The starting design is a 63-residue minibinder with three helices, set against a thiol:disulfide interchange protein.

Target sequence: MLKKLLLALCIGGLSLSACAAENDAAPVAGPAVTPAAQQMVRQAIKSLAANVEVDSIEPAPMPGFYQVIAAGQMLYVSTDGKYAMHGDVLDLQSKRNLGDDAWARFRKAELAKVPASERIVFAPPNPKYTISVFTDVNCGFCRALHEHVAAFNKEGIAVEYLAWPREGVVTTAGRPTPTYTEMVSVWCAKDRKAAFTAAKEGRAPAPATCTNPVKDQFNLGVKLGVNGTPAIYGPDGRVLGGYVTPEQLLQALKQGG

Starting design: DIMTFEEFKQFLRDFVKKNDVPEDKARFLYDNAEELYYMYKEDRPLFQFFLLSFALEVIREKR

Modelled complex:
Amino acid sequence: MLKKLLLALCIGGLSLSACAAENDAAPVAGPAVTPAAQQMVRQAIKSLAANVEVDSIEPAPMPGFYQVIAAGQMLYVSTDGKYAMHGDVLDLQSKRNLGDDAWARFRKAELAKVPASERIVFAPPNPKYTISVFTDVNCGFCRALHEHVAAFNKEGIAVEYLAWPREGVVTTAGRPTPTYTEMVSVWCAKDRKAAFTAAKEGRAPAPATCTNPVKDQFNLGVKLGVNGTPAIYGPDGRVLGGYVTPEQLLQALKQGG
Amino acid sequence: DIMTFEEFKQFLRDFVKKNDVPEDKARFLYDNAEELYYMYKEDRPLFQFFLLSFALEVIREKR
Repeated sequence: MLKKLLLALCIGGLSLSACAAENDAAPVAGPAVTPAAQQMVRQAIKSLAANVEVDSIEPAPMPGFYQVIAAGQMLYVSTDGKYAMHGDVLDLQSKRNLGDDAWARFRKAELAKVPASERIVFAPPNPKYTISVFTDVNCGFCRALHEHVAAFNKEGIAVEYLAWPREGVVTTAGRPTPTYTEMVSVWCAKDRKAAFTAAKEGRAPAPATCTNPVKDQFNLGVKLGVNGTPAIYGPDGRVLGGYVTPEQLLQALKQGG
Repeated sequence: DIMTFEEFKQFLRDFVKKNDVPEDKARFLYDNAEELYYMYKEDRPLFQFFLLSFALEVIREKR
């Protein structure tokens, strides 16, 4: 207690300061996104590449920046609109990429807009978890994942597939790509689940066309940062991986994925 | 509004000028203008991803 008395003697000018100085600092983030800030960020991105649309603007996880998703990419735009950073921002304590939370929020919000009727759904009766999978029916890892779908369902996991033909939608000649055409036939089949499984097993679907979501789902995947298949997202929009086993997937989902 | 192919080629020339795109990279854009135009028309998000990536790469290489 003698050391406490010496601290009390510093009270002359500092005791009031010590009592006032015990406020914990709040985590510091970038500023609120006002309409003026949105306009400034959109102009900043257009100055890099005209015709590029901004998909998400949030306060960055550090001061002085906005965290921006545009064209399937993350950028950080300074509050004065003069500077942009492209790359990862790592938290040095946690070793986490600080962009991952913003990606998860964006993916969750966008995936929520896609009706179940536009997906190909393999689900148990009362699922504990739902995953979203961007898939290509000709991809080897996508086929290997689908071989586990019954095991995922047994563990209470609903698997909801979205179309992502890796070849894209059109060739250089403006014709539909073979995989896009095949996936349209799957989505337009009378029994989409049966046609989808058959295609994953290497059996070509009967040719079919209709009003279908395949192009829109491909384009959605590009906006969400999909660059390969399978791309697996949890209910919170976090990346769960490419190919995973049932045990790996369940572990990731239990950890908040 | 969707650009015509002639308007799109002008857009590429304007982009090259605005970003001071080096001759070899500008030639790549011009040599592939028809493929990029189909991407722009049919896969707009993919075109936007390409264009932003290209602009950022040009900036990095200027040092």

Helix 1 leans on the target's S47 and A49–N51. Helix 2 and the following loop meet the target loop around V169–G174. Helix 3 runs from the target's F218 and V222 past Q73 to H86. All structures and binding effects described here are predicted by computation, not measured in a lab.

Q: What happens with K18→H, E42→D, Q48→E and F49→R together?

A: On the target, K18 touches S47, E42 touches V170 and forms a salt bridge with K215, Q48 meets N51 and V52, and F49 covers A71–Q73. The variant scores level with the start, which stays. H18 hydrogen-bonds to target S47 and E48 to target E53, while R49 swings toward target V222 and V226. D42 loses the salt bridge. Gains and losses may cancel.

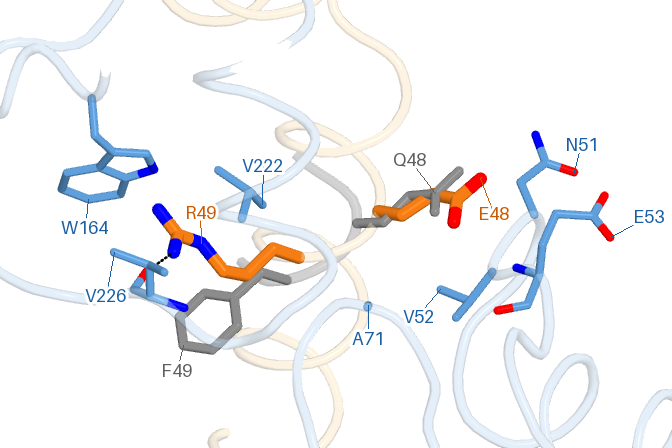
F49→R and Q48→E near target N51, E53, A71 and V222, with old side chains gray, new ones orange and target residues blue. In every panel, a dashed line is a polar contact in that particular model; the text goes by what most predictions agree on, which may be fewer bonds.

Q: How about F15→L, N19→D, E35→Q and Y38→F?

A: F15 rests on target A49, N19 grazes target L48, E35 touches target T172, and Y38 lies against target A173 and G174. The calculation has no real preference, so the start is kept. L15 loses steady contact, while the other replacements keep their partners. The tyrosine hydroxyl seems dispensable here.

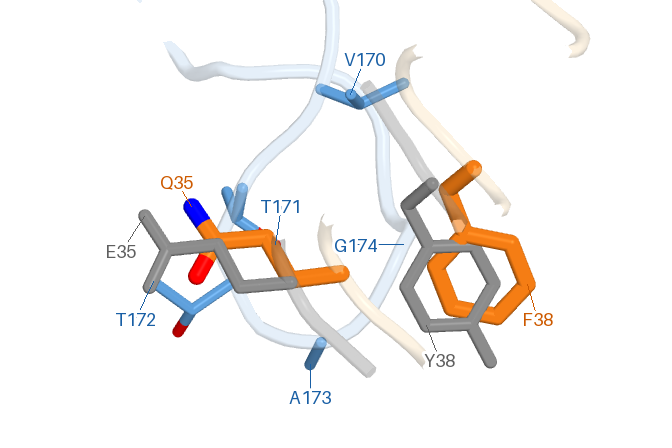
Y38→F and E35→Q beside target T172, A173 and G174.

Q: What does D43→Q do?

A: D43, in the loop before helix 3, touches only target V169. The variant scores far above the start and becomes the best design so far. Q43 reaches target G168, V169, V170 and F218 and hydrogen-bonds to the backbone of V169. A longer, uncharged side chain probably suits this greasy patch better than a short carboxylate, which is costly to take out of water.

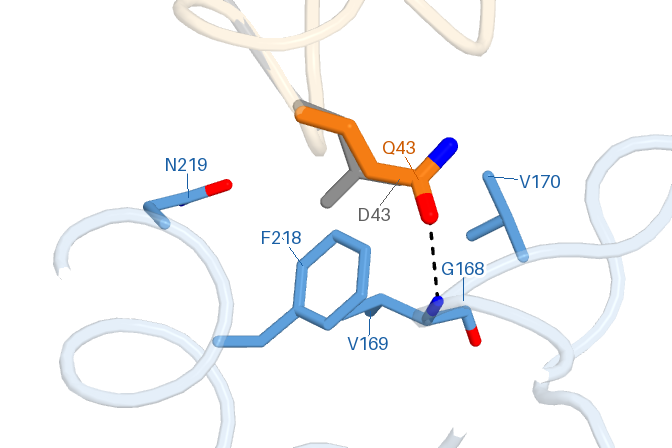
D43→Q among target G168, V169, V170 and F218.

Q: What about Y38→H?

A: Y38 in helix 2 sits against target A173 and G174. The result is roughly a tie, and tyrosine stays. Histidine covers the same residues, suggesting that either ring can lie along this loop.

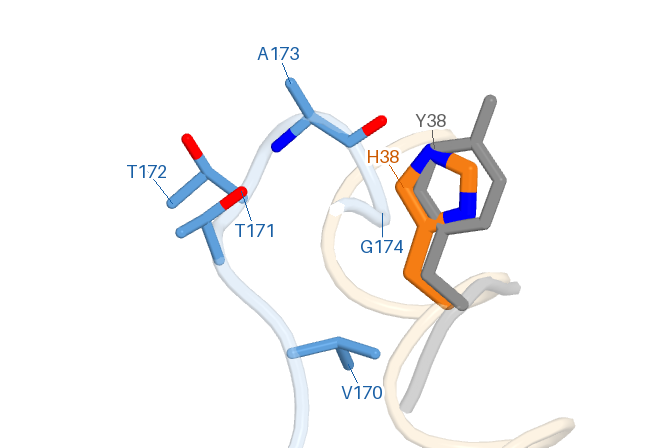
Y38→H next to target A173 and G174.

Q: How does P45→F fare?

A: P45, at the start of helix 3, nestles against target N219, V222 and K223. The replacement is disfavored by the calculation and dropped. Phenylalanine has the same partners, and binder R44 and Q48 even gain polar bonds to target E53, so the contacts don't explain the loss. Proline's rigidity may help set up the helix.

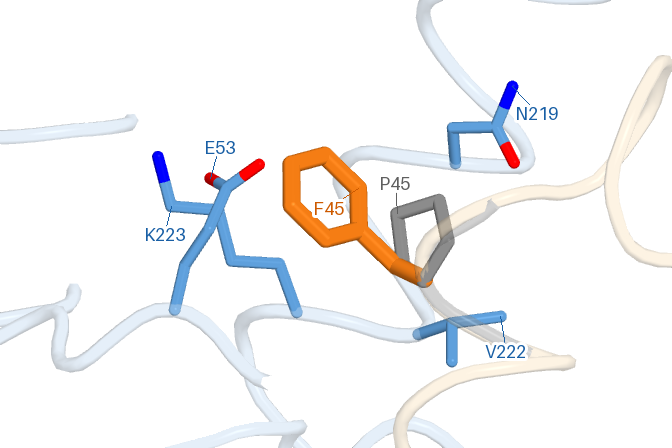
P45→F beside target N219, V222 and K223.

Q: And E35→A?

A: E35 in helix 2 touches target T172. This variant scores above the best design so far and takes its place. Alanine still meets T172, so a methyl group is apparently enough. It also supports helices well and avoids holding a charge near the target without a salt bridge.

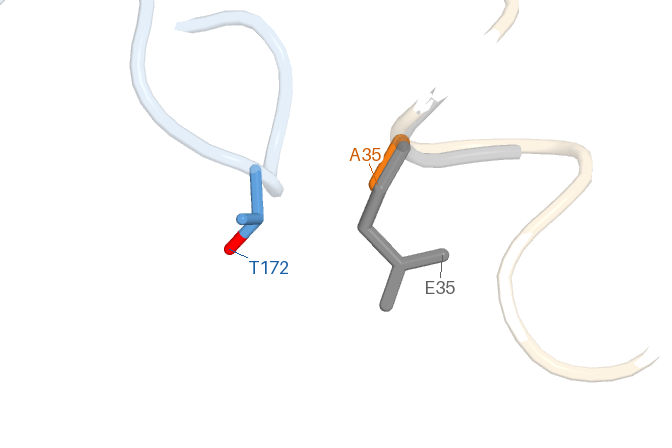
E35→A facing target T172.

Q: What comes of F11→N?

A: F11 in helix 1 lies across target A50 and N51. The calculation strongly disfavors the variant, so F11 remains. Asparagine only brushes N51, and binder L46 and F49 lose their respective contacts with target F218 and A71. A small polar group probably cannot replace the ring's broad nonpolar surface.

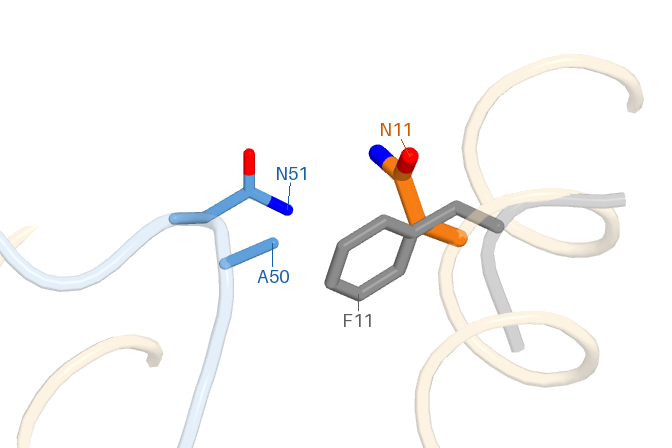
F11→N near target A50 and N51.

Q: What does Y38→H do now that A35 is in place?

A: Y38 still rests on target A173 and G174. The variant scores about even with the best design so far and is not kept. This time histidine adds a hydrogen bond to the backbone of A173, perhaps gaining little because that backbone could otherwise bond to water.

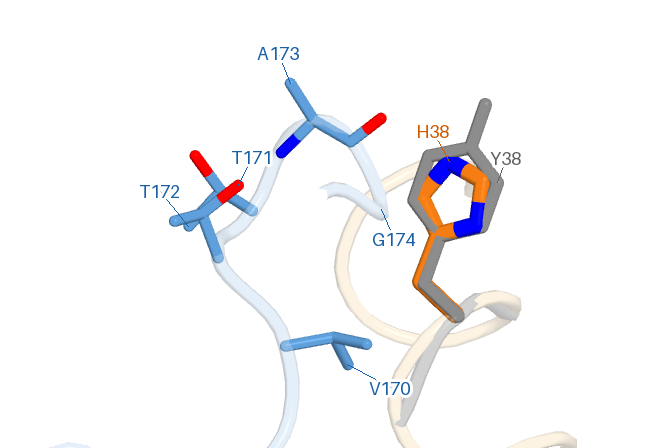
Y38→H along the target loop from V170 to G174.

Q: How do D20→N, Y38→H, Q43→M and F49→N fare together?

A: D20 has no steady target contact. On the target, Y38 meets A173 and G174, Q43 spans G168–V170 and F218, and F49 touches A71 and Q73. The combination is favored by the calculation, and all four replacements carry forward.

N20 stays clear of the target, and H38 again bonds to target A173. M43 gives up the hydrogen bond and the V170 contact but keeps target G168, V169 and F218, a plausible setting for its nonpolar chain. N49 adds a hydrogen bond to the backbone of target A71. No single replacement can take the credit, and Y38→H alone made little difference.

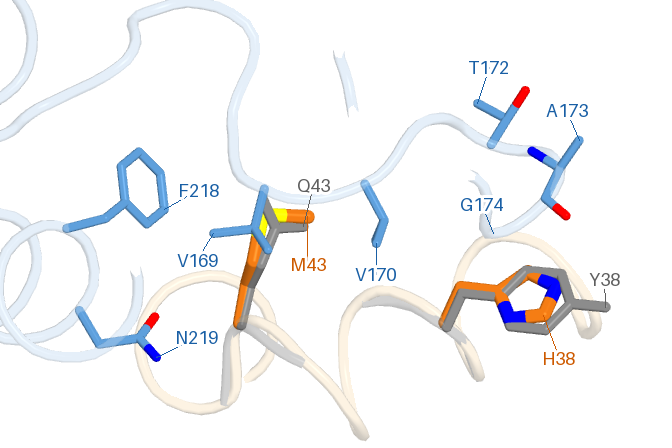
Q43→M and Y38→H near target V169, A173, G174 and F218.

Q: What is the effect of F47→I?

A: F47 in helix 3 makes only glancing contact with target N51. The variant scores below the best design so far and is set aside. Isoleucine grazes N51 too, while binder L56 shifts from target L48 to L75. The direct contact explains little, but the ring may help hold the binder's own helices together.

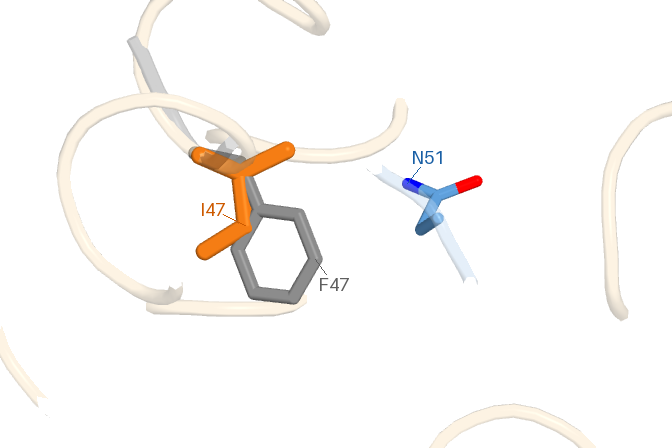
F47→I near target N51.

Q: What about A35→E, H38→R, N49→R and S53→R?

A: A35 touches target T172, while H38, N49 and S53 hydrogen-bond to target A173, A71 and Q73, respectively. The calculation disfavors this set, and none of it is kept. E35 still touches T172, but those hydrogen bonds go, with R38 and R49 bonding instead to the backbone of target T172 and V226. Long, charged side chains may fit poorly here, though the blame can't be divided. The set also undoes the favored E35→A.

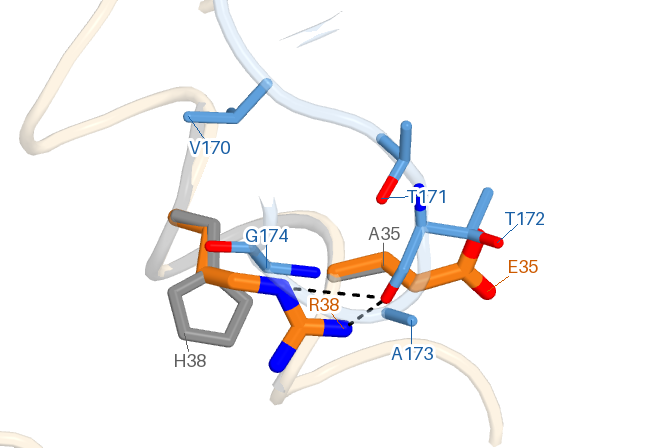
H38→R and A35→E beside target T172, A173 and G174.

Q: How does F47→G turn out?

A: Here too, the old ring only skims target N51. The variant scores far below the best design so far and is discarded. The calculation cannot place it reliably on the target. Glycine removes the side chain and tends to loosen helices, which fits a structural role for F47.

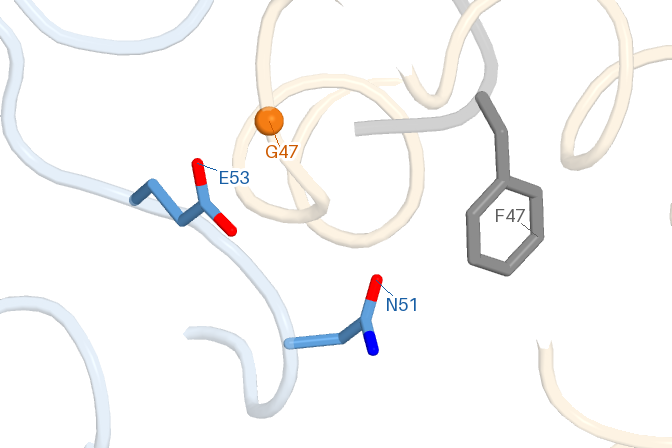
F47→G near target N51 and E53, with the variant laid onto the earlier design's pose.

Q: What does E42→D do on its own?

A: E42 touches target V170, forms a salt bridge with target K215 and makes a backbone hydrogen bond with target N219. The replacement is heavily disfavored and left behind, with no dependable binding arrangement predicted. Aspartate keeps the charge but is one carbon shorter, perhaps too short to pair with K215. It lost that bridge in the first variant too, yet that variant tied, so the cost seems to depend on the surrounding residues.

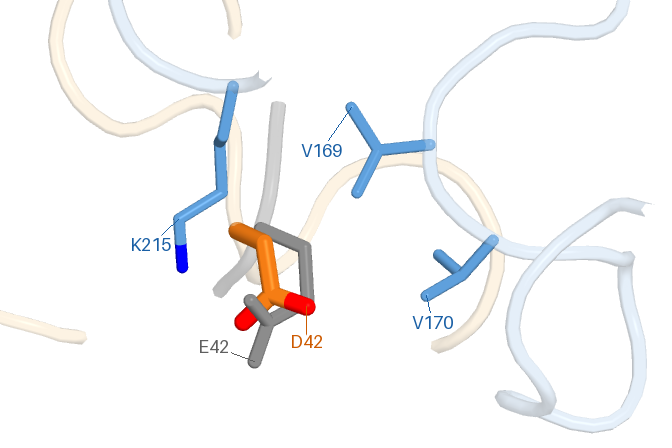
E42→D near target V169, V170 and K215, overlaid on the earlier design's pose.

Q: And N19→T?

A: N19 in helix 1 lightly brushes target S47 and L48. The variant scores much the same as the best design so far, which stays. Threonine just grazes L48, so this position probably contributes little to the interface.

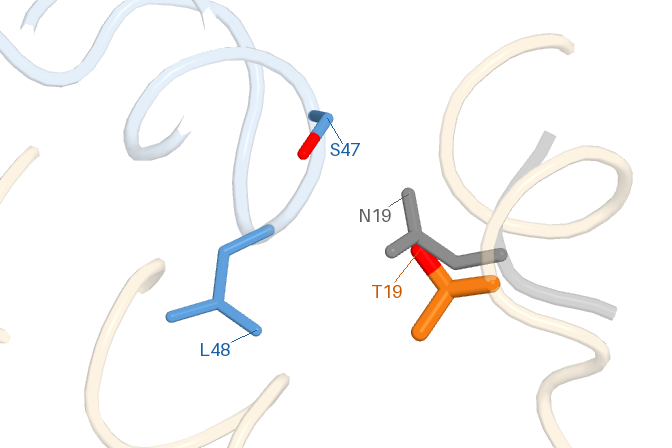
N19→T beside target S47 and L48.

Q: What happens with E42→D, F47→L, A55→M and R60→L?

A: E42 pairs with target K215, F47 skims target N51, A55 rests on target L48, and R60 hydrogen-bonds to target H86. The set is strongly disfavored by the calculation and dropped. Its position on the target is too uncertain to read contacts from. E42→D alone produces a similar fall, so this says little about the other replacements.

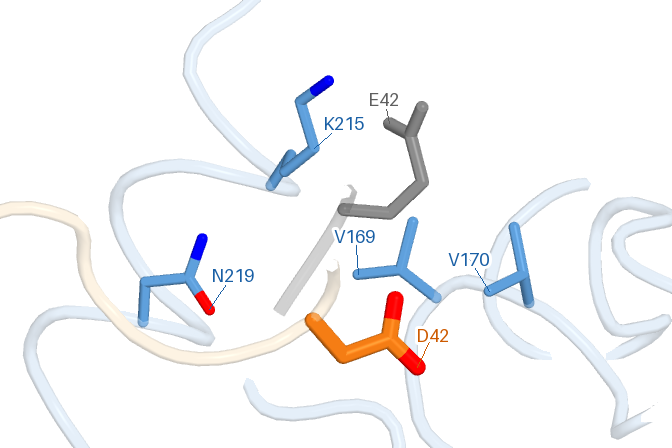
E42→D near target V170, K215 and N219, with the variant placed on the earlier design's pose.

Q: What does Q48→P do?

A: Q48 lies along target N51–E53 and hydrogen-bonds to the backbone of N51. The variant scores far below the best design so far, so Q48 stays. No trustworthy complex emerges. Proline cannot make that side-chain bond and, unlike P45 at the helix's start, may sit far enough in to distort helix 3.

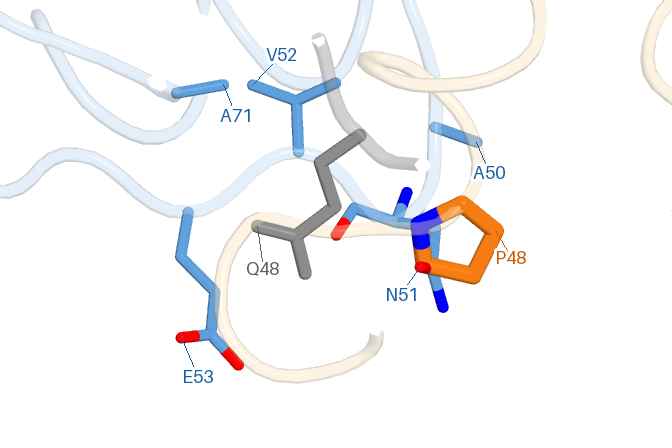
Q48→P near target N51, V52 and E53, superposed on the earlier design's pose.

The best design overall carries D20→N, E35→A, Y38→H, D43→M and F49→N. It scores far above the start, and its interface is predicted with confidence.

Final design: DIMTFEEFKQFLRDFVKKNNVPEDKARFLYDNAEALYHMYKEMRPLFQNFLLSFALEVIREKR

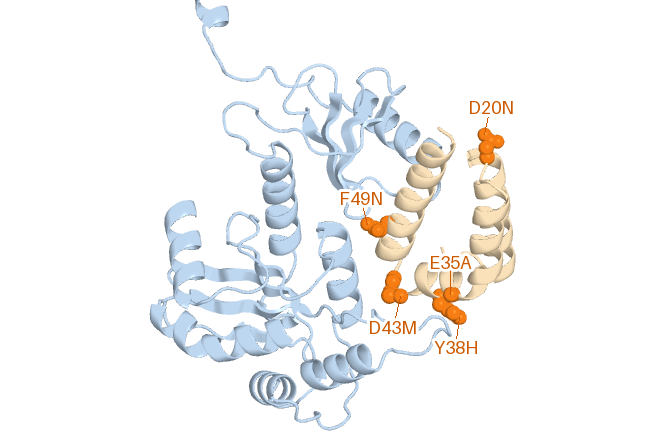
The final complex, with the target pale blue, the binder pale orange and side chains that differ from the start as orange spheres.

For this target, the predictions favor a long, uncharged side chain at binder position 43, reaching target V169 and F218, with a glutamate at 42 to meet target K215. They favor phenylalanine at 11 over target A50 and N51, a small alanine at 35 against target T172, and proline at 45 by target V222. Position 38 accepts tyrosine or histidine. Along helix 3, the favored design uses neutral, polar Q48, N49 and S53 to bond with target N51, A71 and Q73, though their separate contributions are unresolved.

The predictions argue against aspartate at 43 or, in the final design, at 42, and against asparagine at 11, phenylalanine at 45 and proline at 48. They also favor keeping the ring of binder F47, however little of the target it touches.